# Fitting a nanobody to the strands of a YxeA family protein

The surface this nanobody covers is a spread of beta strands and adjoining loops, where acidic side chains sit among aromatic and aliphatic ones. It belongs to a YxeA family protein from Bacillales.

Target sequence: MKKKIGWIIATSTALIAAAPLYYFITLSLYEPSEDLYHFPVPTHAKLVGDNEHGHQYDWSRASEENGIPYGFEMVLKANGWEKGEREGASVYYTKGDHTIDLMSTSKHLDILRVDR

Starting nanobody: QVQLVESGGGLVQAGGSLRLSCAASGSIFAIYRMGWYRQAPGKQRELVAAIYSDGFAIYADSVKGRFTISRGNAKNTVYLQMNSLSVEDTAVYYCAAAKVVRIPGSNKPIIRAYWGQGTQVTVSS

A model of the two together, with the target as the first chain:
């Protein structure tokens, strides 16, 4: 009886501890972009375009069908970006006066300022 | 609102070309992007191309080098020139527009999407 209760407590404790580890590891995979109002950008995304509209990246985790990974959505929310309307491949995010057009297509991520 | 009317679809042989047109009418102020999506039977709708008011264009990888999106002189019409068509390009093509909308009593604008009825493009082998 005591050994079964010990195992239940140990497994429950491990499951509870895994969530903070996932969260902090996920945060480390993104960094703020100065030119995009500190919008988080995947650290492994390769910058392939920088223009008046914003930044364009090659990023293997980008998808049109599935959108961005859950971890990216979590980081956006944690950094104060509010998810807005979806328009096809785009999801719009707002923080204060700023609106970002986050366009996710197969292996390509565009992070664009709306007013540009 | 905004009403979008597509034209130019039809039947074409592989290797051929078509030019799609989309005209926006109604409350078209503050449309900042227009574009084309397509949906083949049994598949999800996918981006083909989008164009911003200043002429900046984005293309899906599957159409780069074959398709060109452009704006008309009046800026309320967009075109999709489709060259080197193949059977895999067979789909219903939809025009889309994204408009910035400001709600009274809020300083947070929202983006609203508008869609056309679609035009069929069929590429025969």
């Amino acid at each position: 009886m005591k050994k079964k209760i010990g195992w239940i407590i140990a497994t429950s404790t491990a499951l509870i501890a895994a969530a903070p580890l996932y969260y902090f590891i996920t945060l480390s995979l993104y960094e703020p972009s100065e030119d995009l109002y500190h919008f988080p950008v995947p650290t492994h995304a390769k910058l392939v375009g920088d223009n008046e509209h914003g930044h364009q990246y090659d990023w293997s985790r980008a998808s049109e069908e599935n959108g961005i990974p859950y971890g990216f959505e979590m980081v956006l929310k944690a950094n104060g970006w509010e998810k807005g309307e979806r328009e096809g491949a785009s999801v719009y995010y707002t923080k204060g006066d700023h609106t970002i057009d986050l366009m996710s297509t197969s292996k390509h991520l565009d992070i664009l300022r709306v007013d540009r | 609102q905004v009403q979008l009317v597509e034209s130019g679809g039809g039947l074409v042989q592989a290797g051929g070309s078509l030019r799609l047109s989309c005209a926006a009418s109604g409350s078209i102020f503050a449309i900042y992007r227009m574009g084309w999506y397509r949906q083949a039977p049994g598949k999800q709708r996918e981006l083909v191309a989008a164009i911003y008011s200043d002429g900046f264009a984005i293309y899906a990888d599957s159409v780069k080098g074959r398709f060109t999106i452009s704006r008309g002189n009046a800026k309320n019409t967009v075109y999709l020139q489709m060259n080197s068509l193949s059977v895999e390009d067979t789909a219903v093509y939809y025009c889309a527009a994204a408009k910035v909308v400001r709600i009274p009593g809020s300083n947070k604008p929202i983006i609203r999407a508008y869609w056309g009825q679609g035009t069929q493009v069929t590429v025969s082998s």

All structures and binding effects here come from computation, not laboratory measurement. Each candidate mutates the current lead, the best nanobody so far, and is compared with it. Numbering runs sequentially along each chain, without an antibody scheme.

## 1. Y32H

Problem: The binder's Tyr32, in CDR1, hydrogen-bonds to target Tyr92 and rests against it and Val114. What does Y32H do?

Solution: Predicted binding is stronger, and this candidate becomes the current lead. His32 keeps both interactions with target Tyr92 but leaves Val114. A smaller polar ring seems sufficient, though the contacts don't explain the gain.

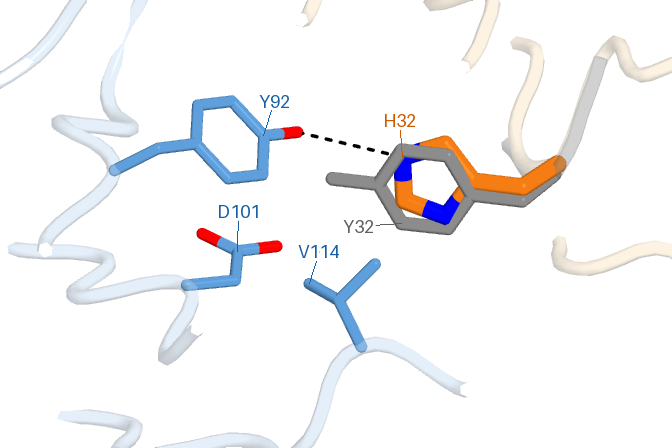
Y32H, with the old side chain in gray, the new in orange, and target Tyr92, Asp101 and Val114 in blue. Throughout, dashed lines are the polar contacts of just the one model drawn; some don't hold up in repeat predictions, and the text doesn't count them.

## 2. F56V

Problem: In CDR2, Phe56 lies against target Asn51, His53 and Gln56. How does F56V fare?

Solution: Predicted affinity is much lower. No reliable binding arrangement emerges, perhaps because valine is too short to cover the surface beneath the ring.

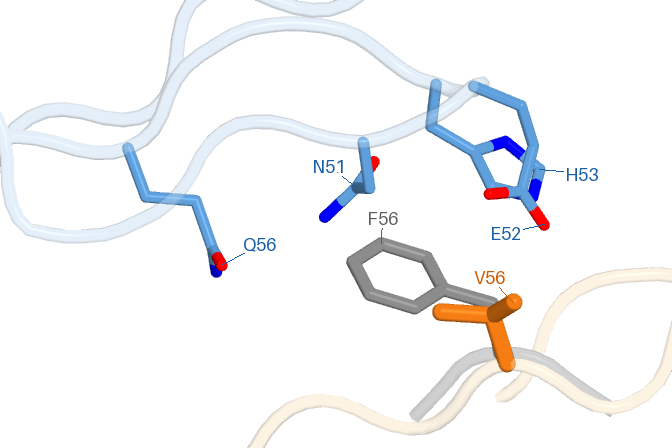
F56V, with target Asn51, His53 and Gln56.

## 3. N107F

Problem: Asn107, in CDR3, touches target Asp97. What follows from N107F?

Solution: Predicted binding is essentially unchanged, so the current lead stays. Phe107 meets the same aspartate, and binder Val100 gains contact with target Val114. A charged loop residue probably offers a hydrophobic ring little.

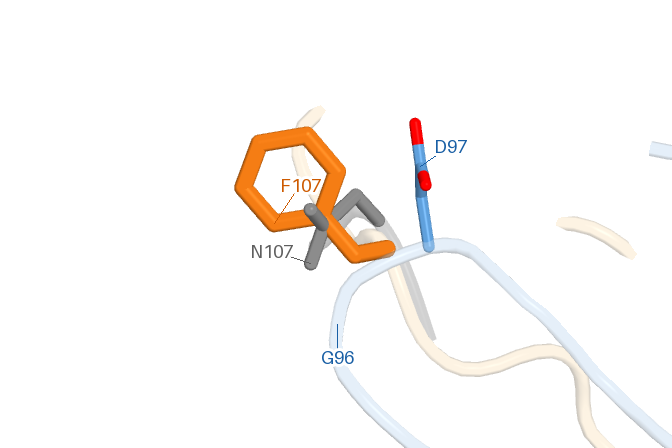
N107F beside target Gly96 and Asp97.

## 4. R33I and D54L

Problem: Arg33 in CDR1 forms salt bridges with target Glu87 and Asp101, hydrogen-bonds to Ser90 and Tyr92, and touches Met103. Asp54 in CDR2 hydrogen-bonds to target His53, near the like-charged Glu52. What happens with R33I and D54L?

Solution: This candidate is expected to be a far weaker binder. It docks differently, with Ile33 on target Phe24, Leu27 and Ser28, and binder Leu54 on target Glu31. Hydrophobic side chains presumably cannot sustain the original polar network.

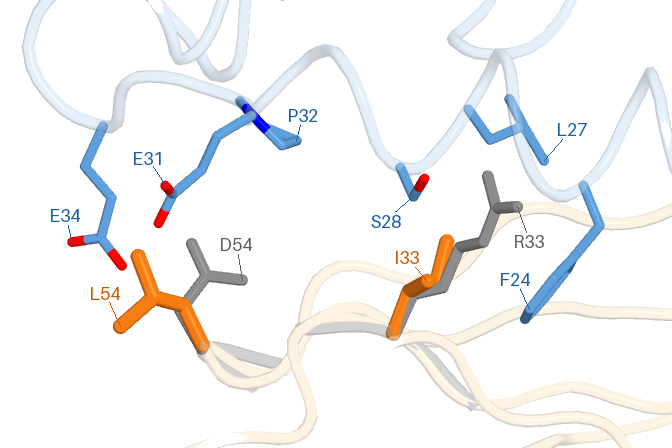
R33I and D54L, with target Phe24, Leu27, Ser28 and Glu31.

## 5. Y52F and F56R

Problem: Tyr52 in CDR2 contacts target His53 and Leu112 and hydrogen-bonds to Asp101. Binder Phe56 covers target Asn51, His53 and Gln56. How do Y52F and F56R compare?

Solution: Predicted binding is greatly reduced, and the model finds no dependable placement. A hydroxyl disappears and a ring gives way to a flexible charge, so this pair alone cannot assign blame.

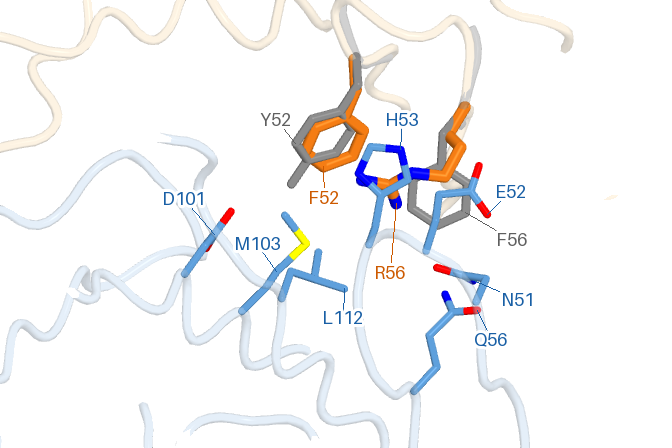
Y52F and F56R, with target Asn51, His53, Asp101 and Leu112.

## 6. I58N and A113H

Problem: Ile58 in CDR2 leans on target Met103, and Ala113 in CDR3 on target Glu87. What do I58N and A113H bring?

Solution: Together they are predicted to weaken binding sharply, leaving no trustworthy complex. Polar asparagine may suit the methionine poorly, though its effect is not isolated.

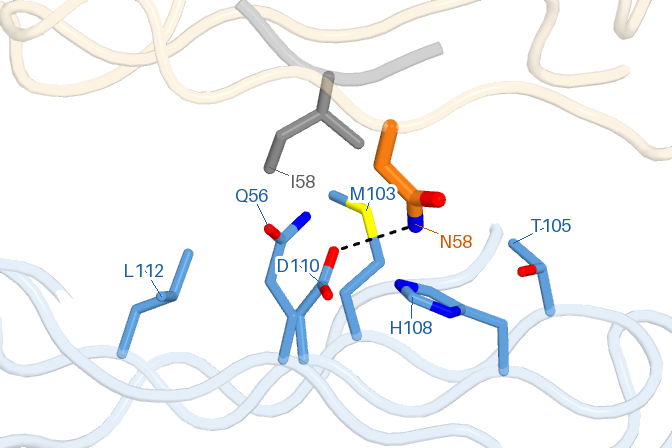
I58N, with target Met103, Thr105 and Leu112.

## 7. Y52F and A97Q

Problem: Binder Tyr52 touches target His53 and Leu112 and bonds to Asp101, while Ala97 in CDR3 has no consistent target contact. What about Y52F with A97Q?

Solution: Predicted affinity is higher, and both mutations enter the current lead. Phe52 keeps the ring contacts, and Gln97 has no steady partner. Binder His32 now hydrogen-bonds to target Asp101, possibly compensating for the lost hydroxyl. Binder Lys108 and Ile111 gain contact with target Thr94 and Val114, respectively. Neither mutation can be credited alone.

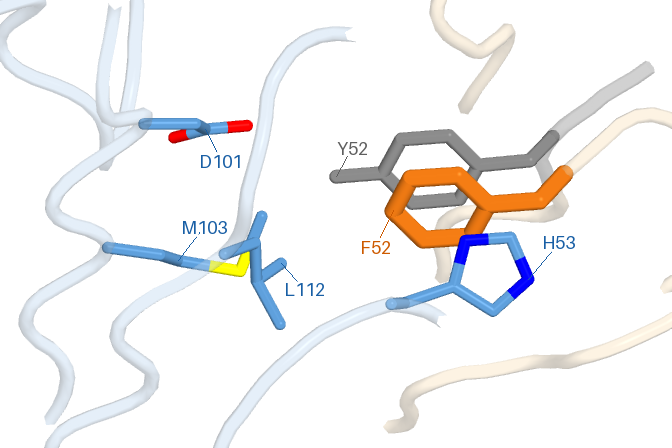
Y52F among target His53, Asp101, Met103 and Leu112.

## 8. R33K and I111V

Problem: Binder Arg33 pairs with target Asp101, hydrogen-bonds to Ser90 and Tyr92, and touches Met103. Ile111 in CDR3 sits on target Tyr92 and Val114. What comes of R33K and I111V?

Solution: Predicted binding is improved, and both are carried forward. Lys33 bridges target Glu87 and Asp101 and bonds to Ser90, while binder Val111 keeps isoleucine's partners. Binder Tyr37 gains a hydrogen bond to target Glu87's backbone, and binder Ala113's backbone gains one to target Glu85. The two smaller side chains may let the surfaces settle closer.

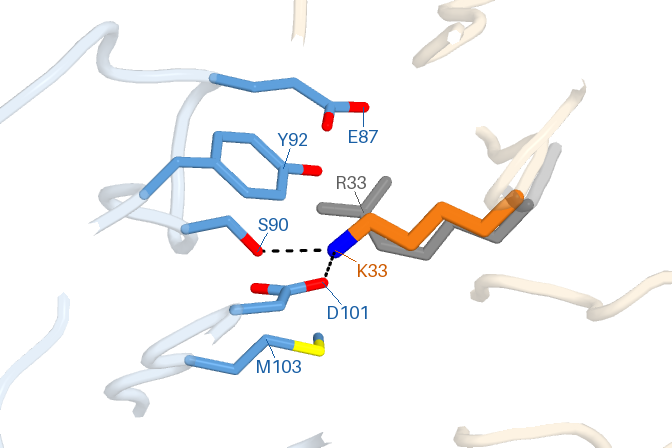
R33K, with target Glu87, Ser90 and Asp101.

## 9. V100P and A113K

Problem: Val100 in CDR3 grazes target Val114 and Asp115. Binder Ala113 touches target Glu87 and bonds through its backbone to Glu85. How do V100P and A113K perform?

Solution: Predicted binding is much weaker. Pro100 contacts target Val114 and Lys113 forms a salt bridge with target Glu87, but the nanobody shifts. The Glu85 bond goes, as do binder His32's contacts with target Tyr92 and Asp101, probably outweighing the new charge pair.

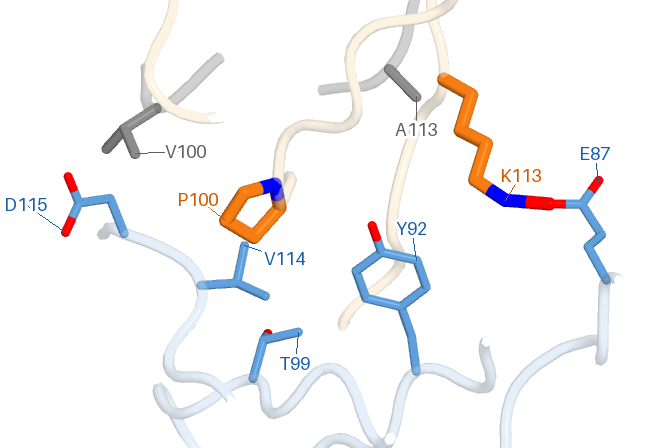
V100P and A113K, with target Glu87, Tyr92 and Val114.

## 10. N107Q and A113R

Problem: Binder Asn107 brushes target Asp97, and binder Ala113 meets target Glu85 and Glu87. What is the effect of N107Q and A113R?

Solution: Predicted affinity is far lower, with no convincing docked structure. Arginine might crowd the target strand despite its complementary charge, but the mutations cannot be separated.

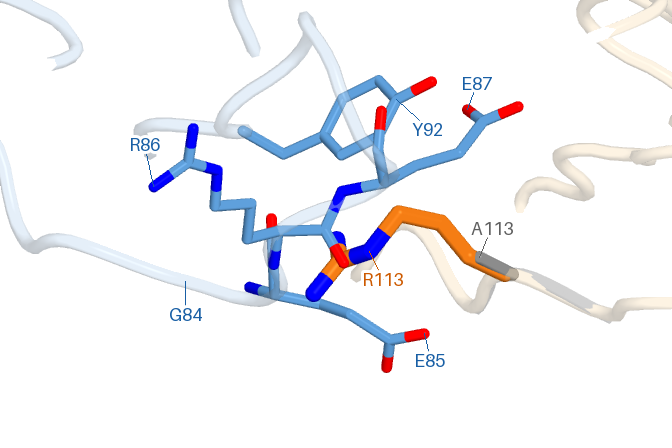
A113R, with target Glu85, Arg86 and Glu87.

## 11. A96L and P109S

Problem: In CDR3, Ala96 skims target Glu87. Binder Pro109 contacts target Asp97, Thr99 and Arg116, with a backbone hydrogen bond to Thr99. Where do A96L and P109S leave things?

Solution: Predicted binding is about the same, and neither is kept. Neither new residue holds a steady contact, and bonds to target Glu85 and Glu87 disappear. Binder Phe56 gains contact with target Asn51 and Gln56, which may compensate.

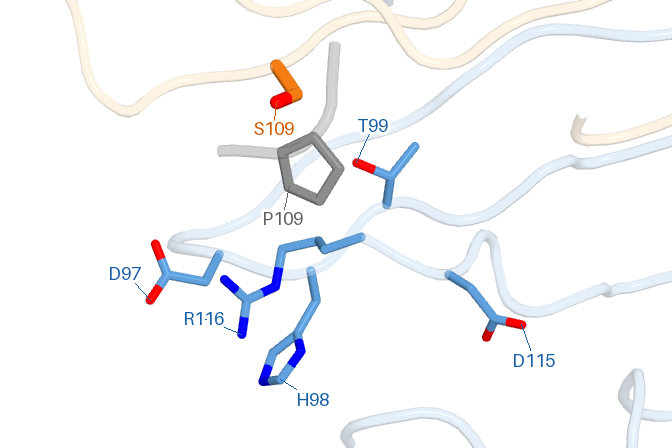
P109S, with target Asp97, Thr99 and Arg116.

## 12. V111F

Problem: Binder Val111 rests on target Tyr92 and Val114. How does V111F fare?

Solution: The mutation is predicted to weaken binding greatly. No reliable complex emerges, suggesting that the larger ring disturbs how CDR3 sits on the strands.

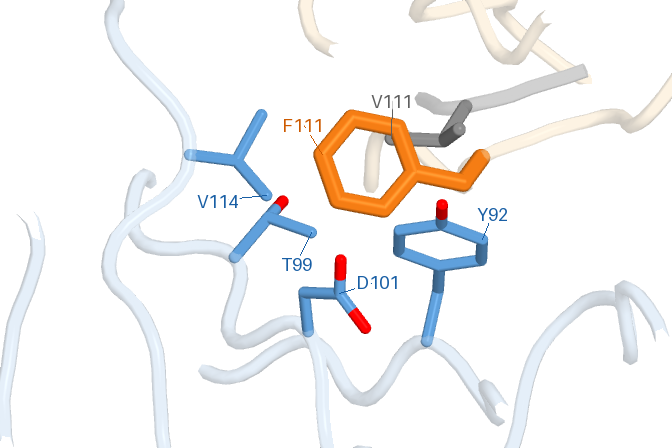
V111F, with target Tyr92, Thr99 and Val114.

## 13. K33Y and A113E

Problem: Binder Lys33 links target Glu87, Ser90 and Asp101, and binder Ala113 adjoins target Glu85 and Glu87. What do K33Y and A113E do?

Solution: This candidate is expected to be a much weaker binder, and its placement is uncertain. Removing a positive charge and adding a negative one probably suits this acidic patch badly.

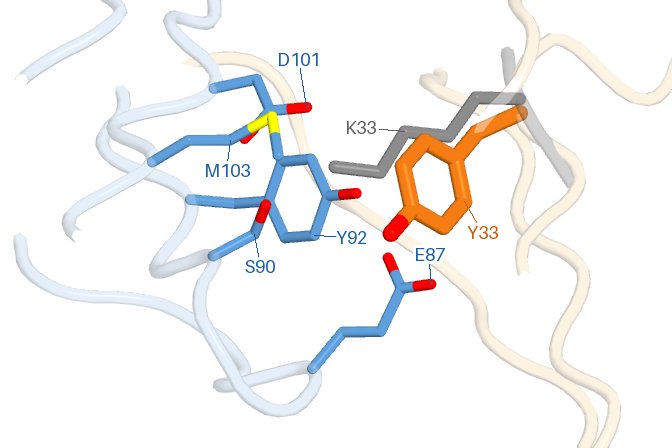
K33Y, with target Glu87, Ser90 and Asp101.

## 14. V111F and R112T

Problem: Binder Val111 contacts target Tyr92 and Val114, while its neighbor Arg112 only just reaches target Glu85. What happens when V111F accompanies R112T?

Solution: Predicted binding is sharply reduced. Phe111 touches target Tyr92, Thr99 and Val114, while binder Thr112 has no steady partner. Binder Lys33 and Tyr37 lose their bonds to target Glu87, and binder Asp61 its bond to target His108. Accommodating the ring may cost these polar contacts.

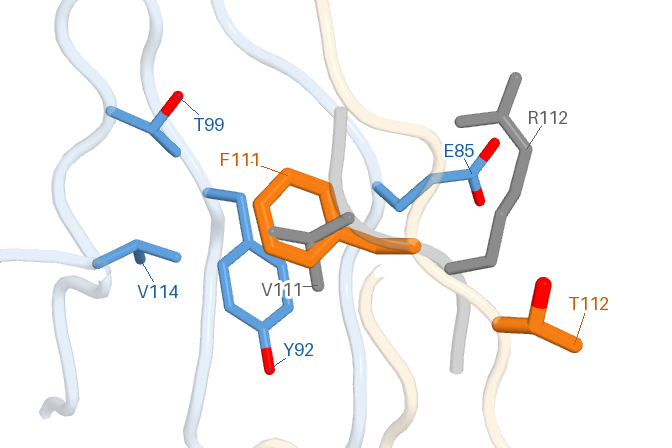
V111F and R112T, with target Glu85, Tyr92, Thr99 and Val114.

## 15. R112N and A113H

Problem: Binder Arg112 grazes target Glu85, and binder Ala113 bonds to that glutamate and touches target Glu87. How do R112N and A113H compare?

Solution: Predicted affinity is roughly level, so the current lead stands. Asn112 makes no lasting contact, while His113 touches target Glu87 and hydrogen-bonds to Tyr92. That bond and broader packing by binder Phe56 may offset lost bonds to target Glu85 and Glu87.

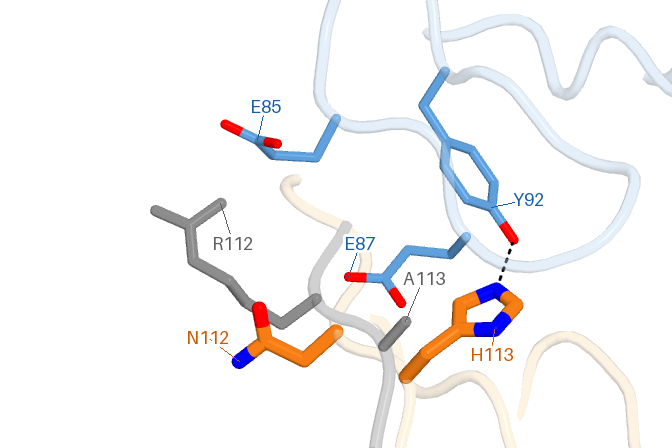
R112N and A113H, with target Glu85, Glu87 and Tyr92.

## 16. H32R and V111F

Problem: Binder His32 and Val111 both touch target Tyr92 and Val114, and the histidine hydrogen-bonds to target Asp101. What results from H32R with V111F?

Solution: Predicted binding is far weaker. Arg32 forms a salt bridge with target Asp101, and Phe111 keeps valine's partners. However, the nanobody shifts, and its Lys33 and Tyr37 lose their bonds to target Glu87. Added bulk is a plausible cause.

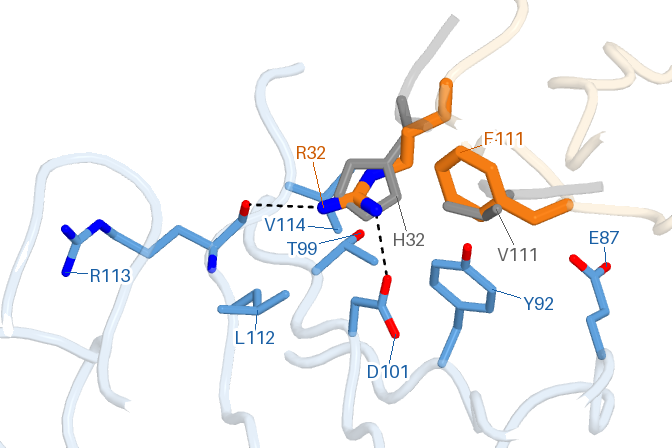
H32R and V111F, with target Glu87, Tyr92, Asp101 and Val114.

## 17. D54H and I58Y

Problem: Binder Asp54 bonds to target His53 near the acidic Glu52, and binder Ile58 touches target Met103. What do D54H and I58Y change?

Solution: Predicted affinity is lower. His54 keeps the hydrogen bond, and Tyr58 retains target Met103 while bonding to Thr105. Yet binder Phe52 and Phe56 lose contact with target His53, and binder Arg102 approaches target Arg116. Lost packing and new repulsion may outweigh the gains.

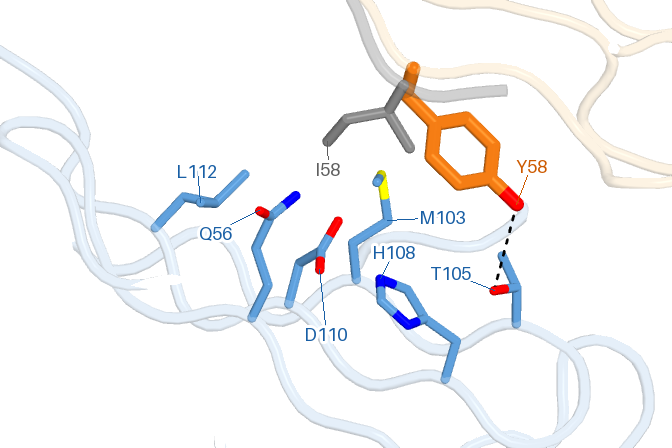
I58Y, with target Met103, Thr105 and His108.

## What this target wants

The best design is candidate 8, carrying Y32H, R33K, Y52F, A97Q and I111V. Its predicted binding is far stronger than the starting nanobody's, and its interface is modelled with confidence.

Final sequence: QVQLVESGGGLVQAGGSLRLSCAASGSIFAIHKMGWYRQAPGKQRELVAAIFSDGFAIYADSVKGRFTISRGNAKNTVYLQMNSLSVEDTAVYYCAQAKVVRIPGSNKPIVRAYWGQGTQVTVSS

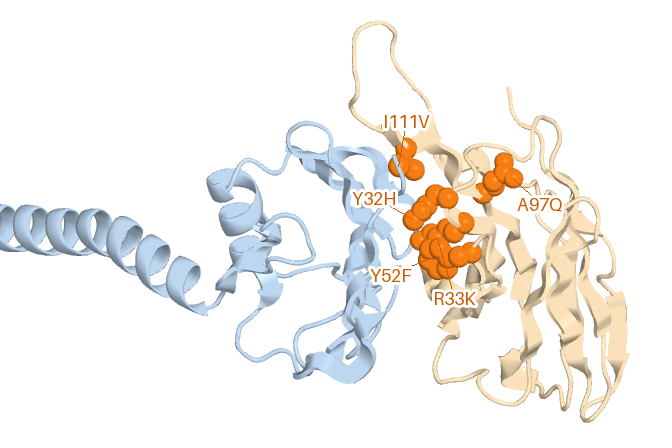
The final complex, with the target pale blue, the binder pale orange, and side chains that differ from the start as orange spheres.

The predictions favor a positive charge at binder position 33, where lysine spans target Glu87 and Asp101. Around target Tyr92 and Val114, they favor modest side chains: histidine at binder position 32 and valine at 111. In CDR2, they favor aromatic rings at 52 and 56 against target His53, and isoleucine at 58 against target Met103. The binder's framework contributes too, with Tyr37 bonding to the target's backbone and Asp61 to target His108.

They argue against phenylalanine at binder position 111 and valine at 56, each costly alone. Stripping the charge from 33 or placing one at 113 also looks risky, though that evidence comes only from paired mutations. Above all, the predictions favor preserving the polar network around target Glu87 and Asp101 over adding a contact that displaces it.